The starting design is an antibody Fv that rests its heavy-chain loops against a helical surface and neighbouring loop of its target, large ribosomal subunit protein bL9 from Chloroflexota. All structures and binding effects described here are computational predictions, not measurements.

Target: MKVLLLQDVEHLGKAGEIKDVSGGFGRNYLLPKGFAVLATKSQVKQAEERLAAQRRKAEAARKEAEALAARLAELTLTFTVKVGEQDRLYGSVTNADIAAKLHEVAGIEIDRRKIGLEDPIKRTGEYEVPVELMSGVSSTLKVVVVGE

Starting design: VH: DVQLQESGPSLVKPSQTLSLTCSVTGDPFGYYSYSWIRKFPGNRLEYMGYVGKSGSATYNPSLKSRISITRDTSKNQYYLDLNSVTTEDTATYYCANYVLDYWGQGTLVTVSA VL: DIVLTQSPATLSVTPGNSVSLSCRASQSVSDNLHWYQQKSHESPRLLIKAVKTLNSGIPSRFSGSGSGTDFTLSINSVETEDFGMYFCQQSSSKHSTFGGGTKLEIK

Predicted complex (target, then binder):
Amino acid sequence: MKVLLLQDVEHLGKAGEIKDVSGGFGRNYLLPKGFAVLATKSQVKQAEERLAAQRRKAEAARKEAEALAARLAELTLTFTVKVGEQDRLYGSVTNADIAAKLHEVAGIEIDRRKIGLEDPIKRTGEYEVPVELMSGVSSTLKVVVVGE
Amino acid sequence: DVQLQESGPSLVKPSQTLSLTCSVTGDPFGYYSYSWIRKFPGNRLEYMGYVGKSGSATYNPSLKSRISITRDTSKNQYYLDLNSVTTEDTATYYCANYVLDYWGQGTLVTVSA
Amino acid sequence: DIVLTQSPATLSVTPGNSVSLSCRASQSVSDNLHWYQQKSHESPRLLIKAVKTLNSGIPSRFSGSGSGTDFTLSINSVETEDFGMYFCQQSSSKHSTFGGGTKLEIK
């Protein structure tokens, strides 16, 4: 049987969703408790249209994230820092520093927690730093650290 | 590509608040920060400030007592409020992204009694 | 604030000739200096970013040079579409500023 949920039901769905449930579960639990009502043909159609709209929105969002990933892959973030012996920095370059440089260079704000720098950069060199934009969409920032 | 369009009143009276909207397409996640810039008669440009993804704003120090820049990410809209305007605030107002490579078409606002 | 001084204020040129526009900063802006064009009734257009990097779609007759406090925009063989206002802008500090502009006009 198809039911329209009137409230969130744990392990089944959220309020406003239509779910196909066993007749016993619907008749003996969901309906008597007031957690759901029998879904009308109109309610089923409206739920299907809402799901289709959600899918189109998700596809558009993914395409925009992929476009941003491509733009990020073209960037090189250069840090010019003071160095000591053996190309070692006096300080470090952190994921927060990378986020700040990205905003300075491109005006793009990425949460520093989405910048996959395991340890601060403590030596000069070229680094490829992963950035997560959304689930399944990531990019790689080229980070170049040079001495003064 | 990001596209921006300014909207709002073209005439504001002195002492009132000037309120403008920037509508943005091509940035549905709001990854960019957005700026407001104005051009006075005589072709002088003034950077007014910007608002980031978090909603935190940075303002031109000369305006910070009168200016508010805010955002509504669900609408992809960015707002400028400038309080207590005078005739010296007559200018063409632009929105742009933070690095200023995408600009709106601009809107002329005249402050006049 | 970092003051950007552009010179000359007006530059008259015959199409086909080359010109240079100056921007001087009151303190070092490193390479955070950008150039914009604005024609009558149009929005500003980014020409050159980070001193010398030509923005996408900008003709190669535009070039930039300089560092620190002294910067130059060069236009090789000016075309009639190039007339208008030119601004420099610094992004070295949190509070960005613009130069006063140079008007490029037909002689």

Numbering runs sequentially along each chain. Heavy-chain CDR-H1 supplies most of the interface, touching the target helix from A61 to R71 and forming backbone hydrogen bonds with target loop residues G107 and E109. CDR-H2 and CDR-H3 add contacts around target H103 and that loop. Each candidate is compared with the parent, the best design so far.

## Candidate 1: heavy-chain P28F

Heavy-chain P28 lies against target E64. With P28F, binding is likely to be far better. The phenylalanine reaches target A67, L68 and R71, while the backbones of heavy-chain F29 and G30 gain hydrogen bonds to E64. Covering this largely nonpolar patch probably outweighs the contacts lost with target A61 and L133. This becomes the parent.

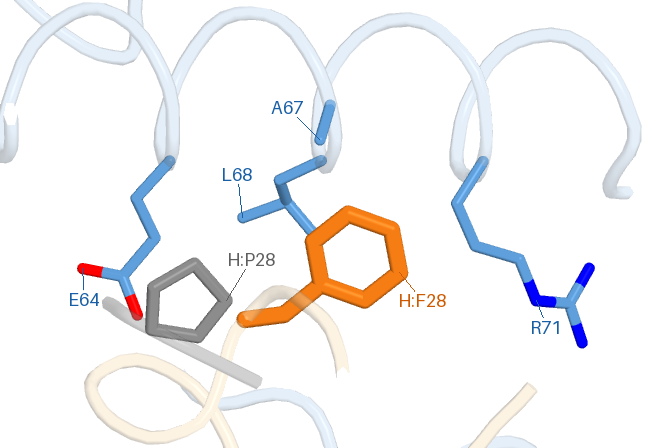
Heavy-chain P28F near target E64, A67, L68 and R71, with the old binder overlaid on the new pose (old side chain gray, new orange, target blue). Each close-up shows one of several predicted models, with close polar atoms joined by dashes; some don't hold up in repeat predictions, and the text doesn't count them.

## Candidate 2: heavy-chain F28Y + Y31F

Heavy-chain F28 covers target A67, L68 and R71; heavy-chain Y31 touches target E64, L68 and I110 and pairs its backbone with E109. Predicted binding remains comparable. F31 keeps those contacts, suggesting that the hydroxyl is dispensable, while Y28 shifts to target E64 and A67. The parent stays.

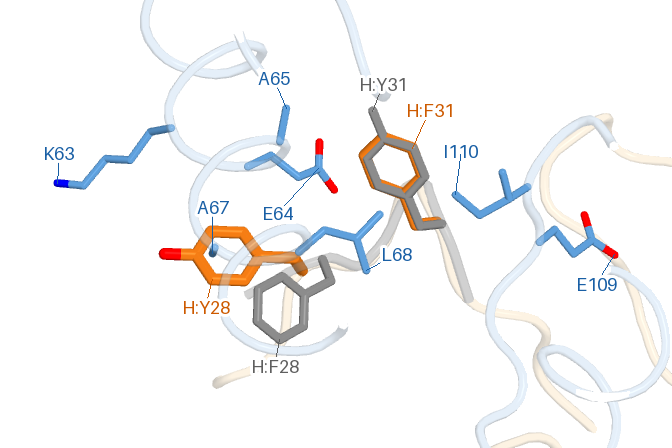
Heavy-chain F28Y + Y31F near target E64, A67, L68 and I110.

## Candidate 3: heavy-chain Y32I + G52Y

Heavy-chain Y32 rests against target G107 and I108, and heavy-chain G52 grazes target E109. This candidate is expected to be a far inferior binder. No reliable pose emerges, so contacts cannot explain the loss, and the pair is dropped.

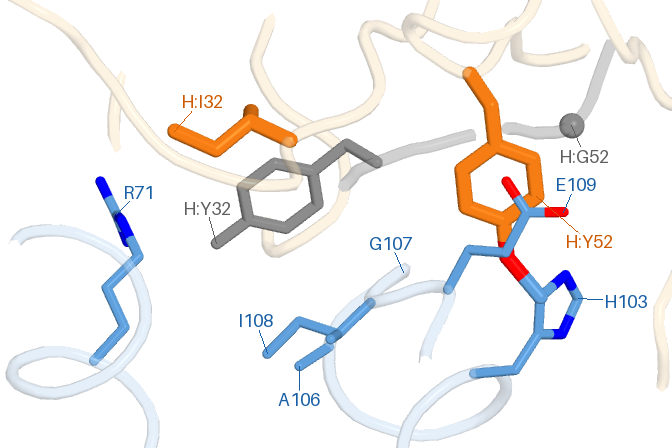
Heavy-chain Y32I + G52Y near target G107, I108 and E109.

## Candidate 4: heavy-chain Y32H + S33A

Beside Y32, heavy-chain S33 hydrogen-bonds to target H103 and E109 and, through its backbone, to G107. With both mutations, binding is likely to be far poorer. The placement is uncertain. Losing the serine hydroxyl may contribute, but neither mutation is isolated and neither is kept.

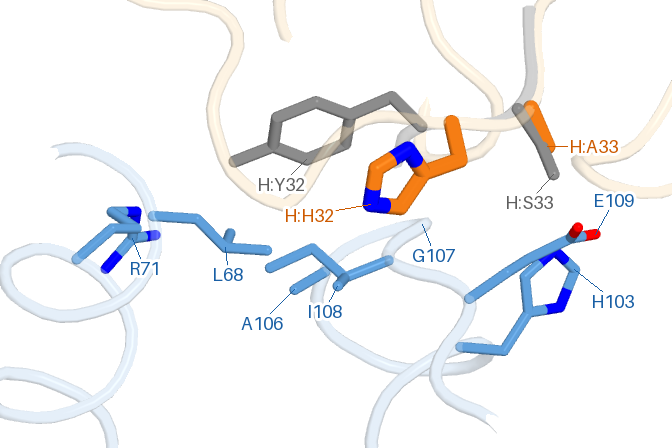
Heavy-chain Y32H + S33A, overlaid on the earlier pose, near target H103, G107, I108 and E109.

## Candidate 5: heavy-chain Y31A + G52E

Heavy-chain Y31 covers target E64, L68 and I110, while G52 sits at the edge of target E109. Predicted binding deteriorates. A31 retains only the backbone bond, and E52 brings a negative charge close to E109. Lost packing and repulsion could both matter, and the parent stands.

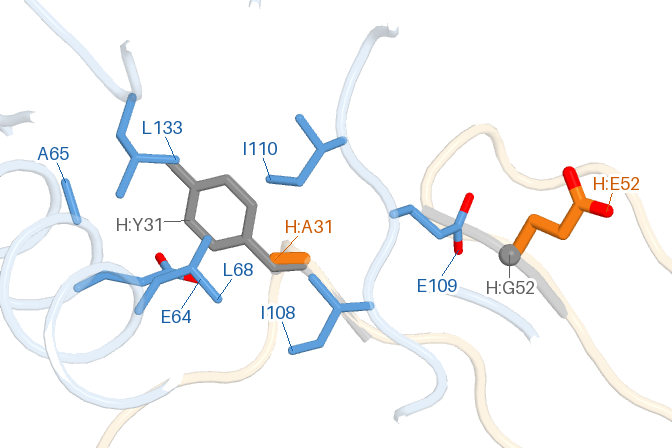
Heavy-chain Y31A + G52E near target E64, L68, E109 and I110.

## Candidate 6: heavy-chain Y31S + Y98Q

Here the Y31 mutation is paired with one at heavy-chain Y98, the CDR-H3 ring lying against target H103 and G107. The expected result is a far inferior binder, with no dependable pose. Removing two rings plausibly strips away too much contact surface, and both mutations are discarded.

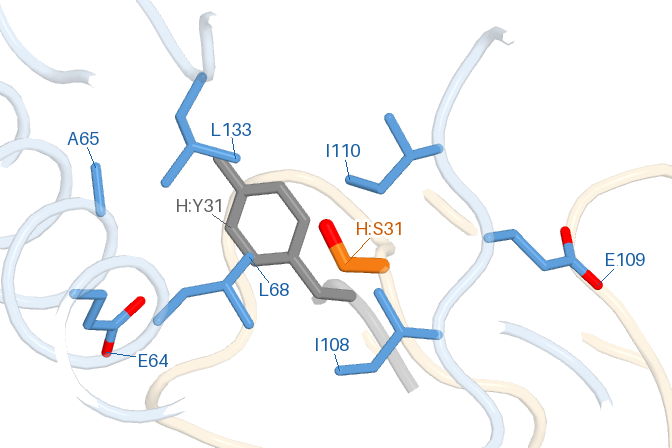
Heavy-chain Y31S near target E64, L68 and I110.

## Candidate 7: heavy-chain F28H + Y31L

Heavy-chain F28 and Y31 both touch target L68. If both mutations are made, binding is likely to be poorer. H28 finds no lasting contact, L31 reaches only L68, and the backbone bonds to target E64 and E109 disappear. These smaller side chains seem to seat the loop less well, so the parent stays.

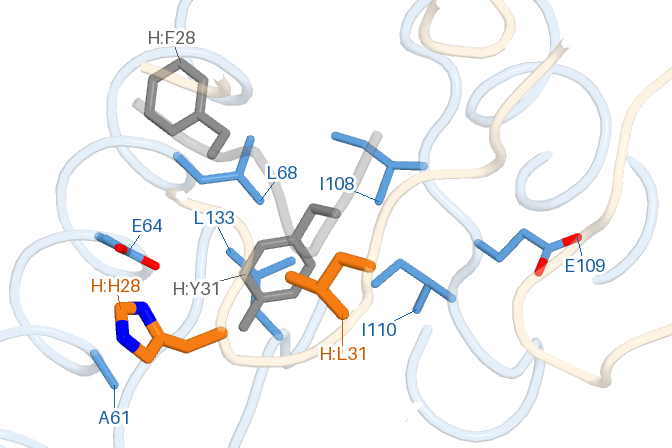
Heavy-chain F28H + Y31L near target E64, L68 and I110.

## Candidate 8: heavy-chain Y31G

This mutation alone removes the side chain that spans target E64, L68 and I110. Predicted binding deteriorates sharply, and the binder cannot be placed with confidence. Glycine offers no packing surface and may also loosen the backbone that pairs with target E109. Y31 is retained.

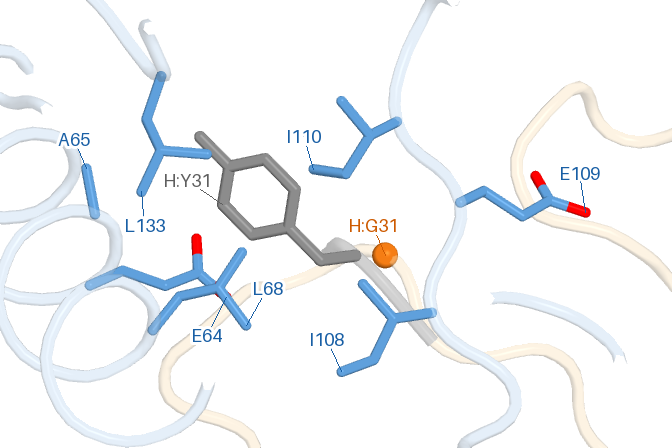
Heavy-chain Y31G, overlaid on the earlier pose, near target E64, L68, E109 and I110.

## Candidate 9: heavy-chain S33T + light-chain N32K

Heavy-chain S33 bonds to target H103, G107 and E109, while light-chain N32 only brushes target E104. With these mutations installed, the design is predicted to be a superior binder. T33 preserves the hydrogen bonds and adds packing against H103, though heavy-chain Y50 loses its contact there. K32 forms a salt bridge with E104. Either gain could be responsible, and both mutations enter the parent.

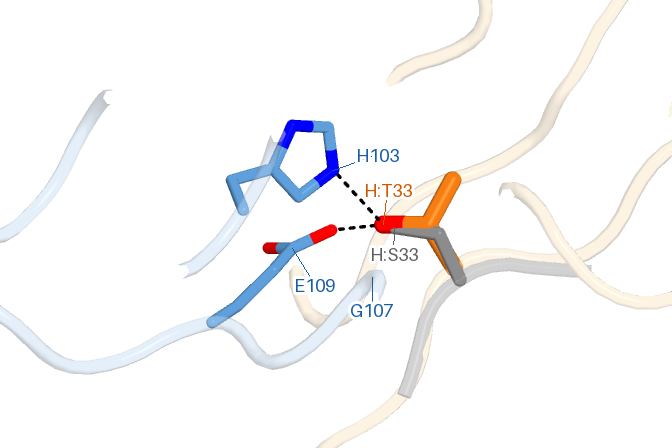
Heavy-chain S33T near target H103, G107 and E109.

## Candidate 10: heavy-chain Y31V + V99Y

Heavy-chain Y31 bridges the target's helix and loop, and heavy-chain V99 touches target V105 and A106. After these mutations, binding is likely to be far poorer. No trustworthy pose is found. Losing the ring at 31 may suffice to explain this, leaving the effect of V99Y unknown. Neither is kept.

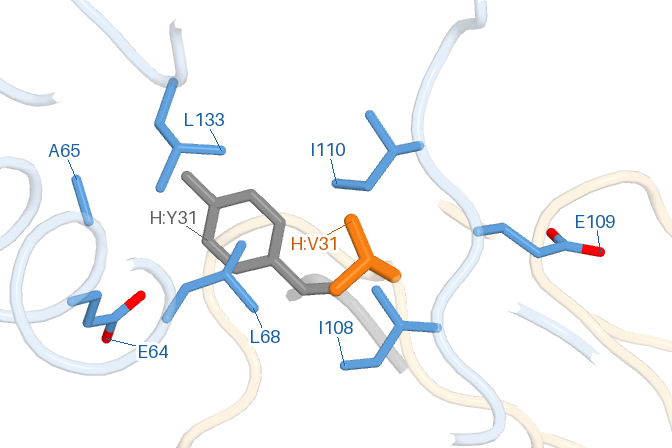
Heavy-chain Y31V near target E64, L68 and I110.

## Candidate 11: heavy-chain T33I

The side chain of heavy-chain T33 hydrogen-bonds to target H103 and E109. Predicted binding deteriorates with T33I. Isoleucine touches target H103, G107, I108 and E109 and keeps the backbone bond, but loses both side-chain bonds; heavy-chain F28 also slips off target A67 and L68. Extra nonpolar contact apparently cannot replace a hydroxyl between polar partners. T33 stays.

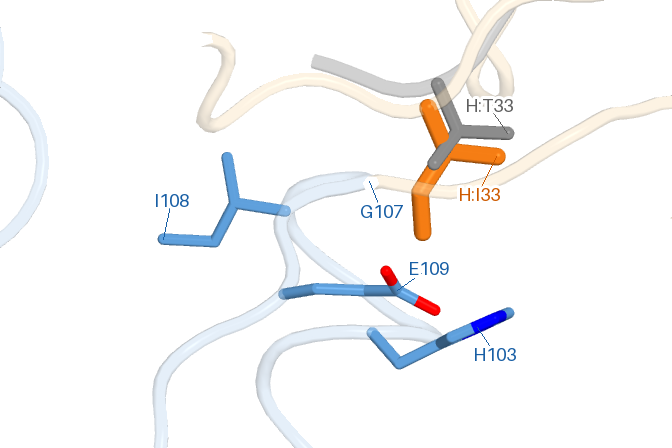
Heavy-chain T33I near target H103, G107, I108 and E109.

## Candidate 12: heavy-chain T33V + Y98E

Heavy-chain T33 and Y98 both contact target H103 and G107. This candidate is expected to be a far inferior binder, and its pose is unresolved. Valine lacks the hydroxyl, and glutamate replaces a ring with a negative charge near an acidic stretch of the target. Either might hurt, and the parent is unchanged.

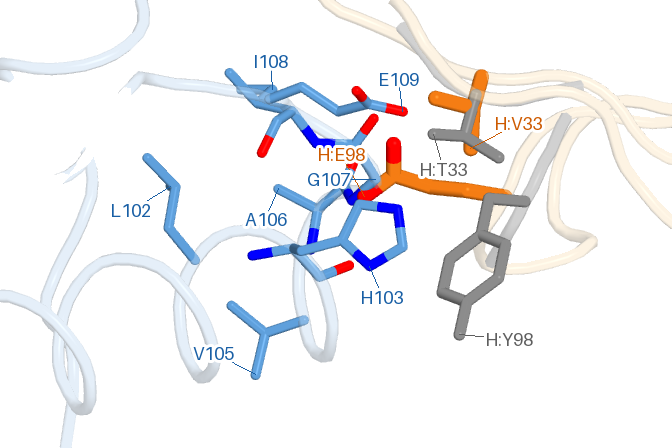
Heavy-chain T33V + Y98E, overlaid on the earlier pose, near target H103, G107 and E109.

## Candidate 13: heavy-chain G52Y + K53S

Heavy-chain G52 skims target E109, while K53 leans against it and offers a backbone hydrogen bond. With this pair, binding is likely to be comparable. Y52 touches target H103 and E109, and S53 keeps the backbone bond and adds another hydrogen bond to E109. These may simply offset the lost lysine packing. The parent stays.

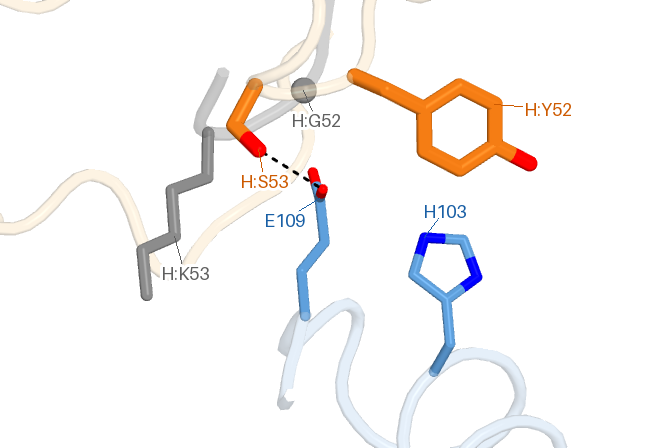
Heavy-chain G52Y + K53S near target H103 and E109.

## Candidate 14: heavy-chain Y31A + S54Y

Heavy-chain Y31 lies across target E64, L68 and I110, whereas heavy-chain S54 hardly reaches target E109. Predicted binding deteriorates. A31 holds only its backbone bond, Y54 remains peripheral, and heavy-chain F29 and T33 lose bonds to target E64 and E109, respectively. The added ring seems unable to make up for the missing one, and the pair is dropped.

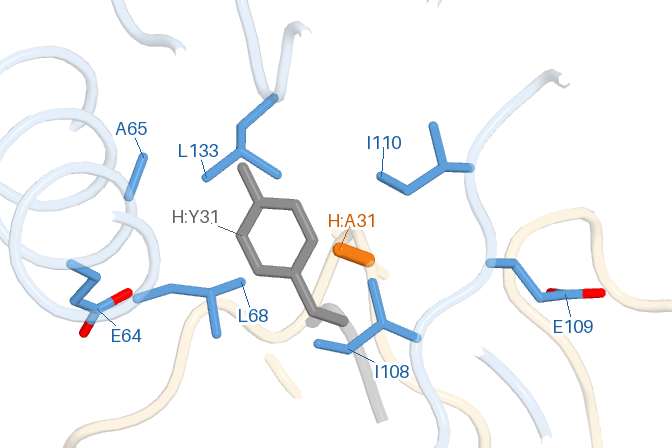
Heavy-chain Y31A near target E64, L68, E109 and I110.

## Candidate 15: heavy-chain F28Y + Y31S

Heavy-chain F28 and Y31 together cover the target helix around L68. With these mutations, the design is predicted to be a far inferior binder. S31 keeps only the backbone bond to target E109, and Y28 moves to target K57, A61 and E64. Since F28Y is tolerated alongside F31, the loss of the ring at 31 is the likelier cause. The parent stands.

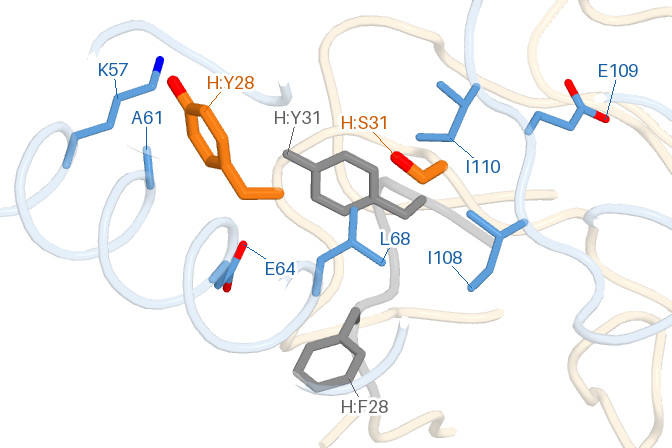
Heavy-chain F28Y + Y31S near target K57, A61, E64 and E109.

## Candidate 16: heavy-chain G30R + Y32V

Heavy-chain G30 makes a backbone bond to target E64; in this parent, Y32 hydrogen-bonds to target R71 and touches I108. With both mutations, binding is likely to be better. R30 lies along target A61 and E64 and forms a salt bridge with E64, while V32 just skirts target G107. The charge pairing plausibly outweighs the lost tyrosine contacts, although neither mutation is tested alone. Both are carried forward.

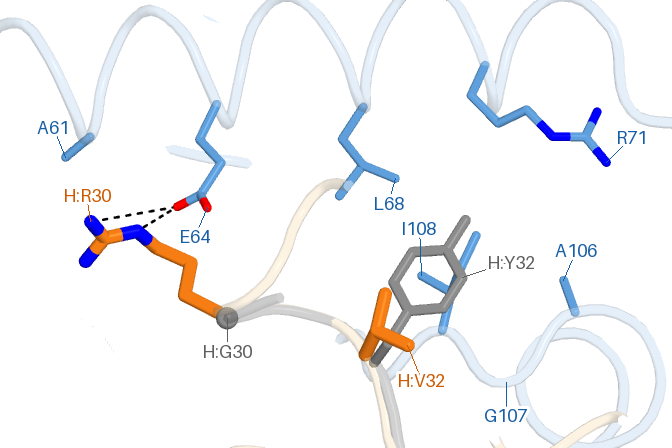
Heavy-chain G30R + Y32V near target A61, E64, R71 and G107.

## What the target wants

Candidate 16 is the best design overall, carrying heavy-chain P28F + G30R + Y32V + S33T and light-chain N32K. Its modelled interface is confident, and it is predicted to bind far better than the starting design.

Final design: VH: DVQLQESGPSLVKPSQTLSLTCSVTGDFFRYVTYSWIRKFPGNRLEYMGYVGKSGSATYNPSLKSRISITRDTSKNQYYLDLNSVTTEDTATYYCANYVLDYWGQGTLVTVSA VL: DIVLTQSPATLSVTPGNSVSLSCRASQSVSDKLHWYQQKSHESPRLLIKAVKTLNSGIPSRFSGSGSGTDFTLSINSVETEDFGMYFCQQSSSKHSTFGGGTKLEIK

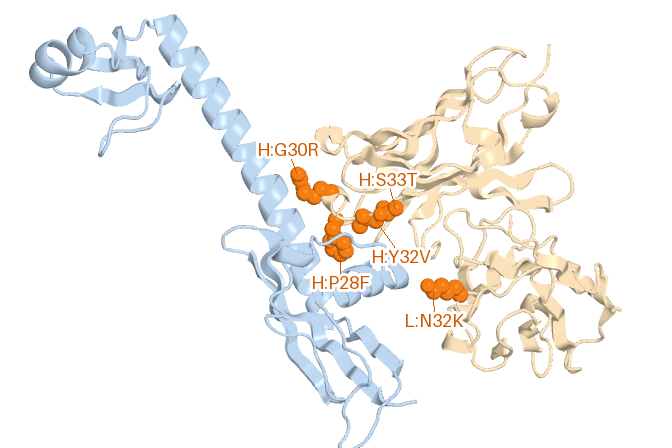
The final complex, with the target pale blue, the binder pale orange and side chains that differ from the start as orange spheres.

The predictions favor two aromatic rings against the target helix: phenylalanine at heavy-chain 28, over target A67, L68 and R71, and tyrosine or perhaps phenylalanine at heavy-chain 31, between target L68 and I110. Along the target loop, they favor backbone pairing with G107 and E109 and a small hydroxyl side chain at heavy-chain 33 that reaches target H103 and E109. Heavy-chain Y98 and V99 complete this contact and seem worth keeping, though neither is mutated alone.

Positive charge near the target's glutamates also appears helpful. The better support is for heavy-chain R30 at target E64, since the light-chain K32 salt bridge to target E104 is absent from the final contacts. Heavy-chain 32 need not be aromatic, at least alongside R30, and heavy-chain 52 and 53 allow some variation.

The predictions argue against a nonaromatic residue at heavy-chain 31 or losing the hydroxyl at 33. More tentatively, they disfavor histidine at heavy-chain 28 and glutamate at heavy-chain 52 or 98.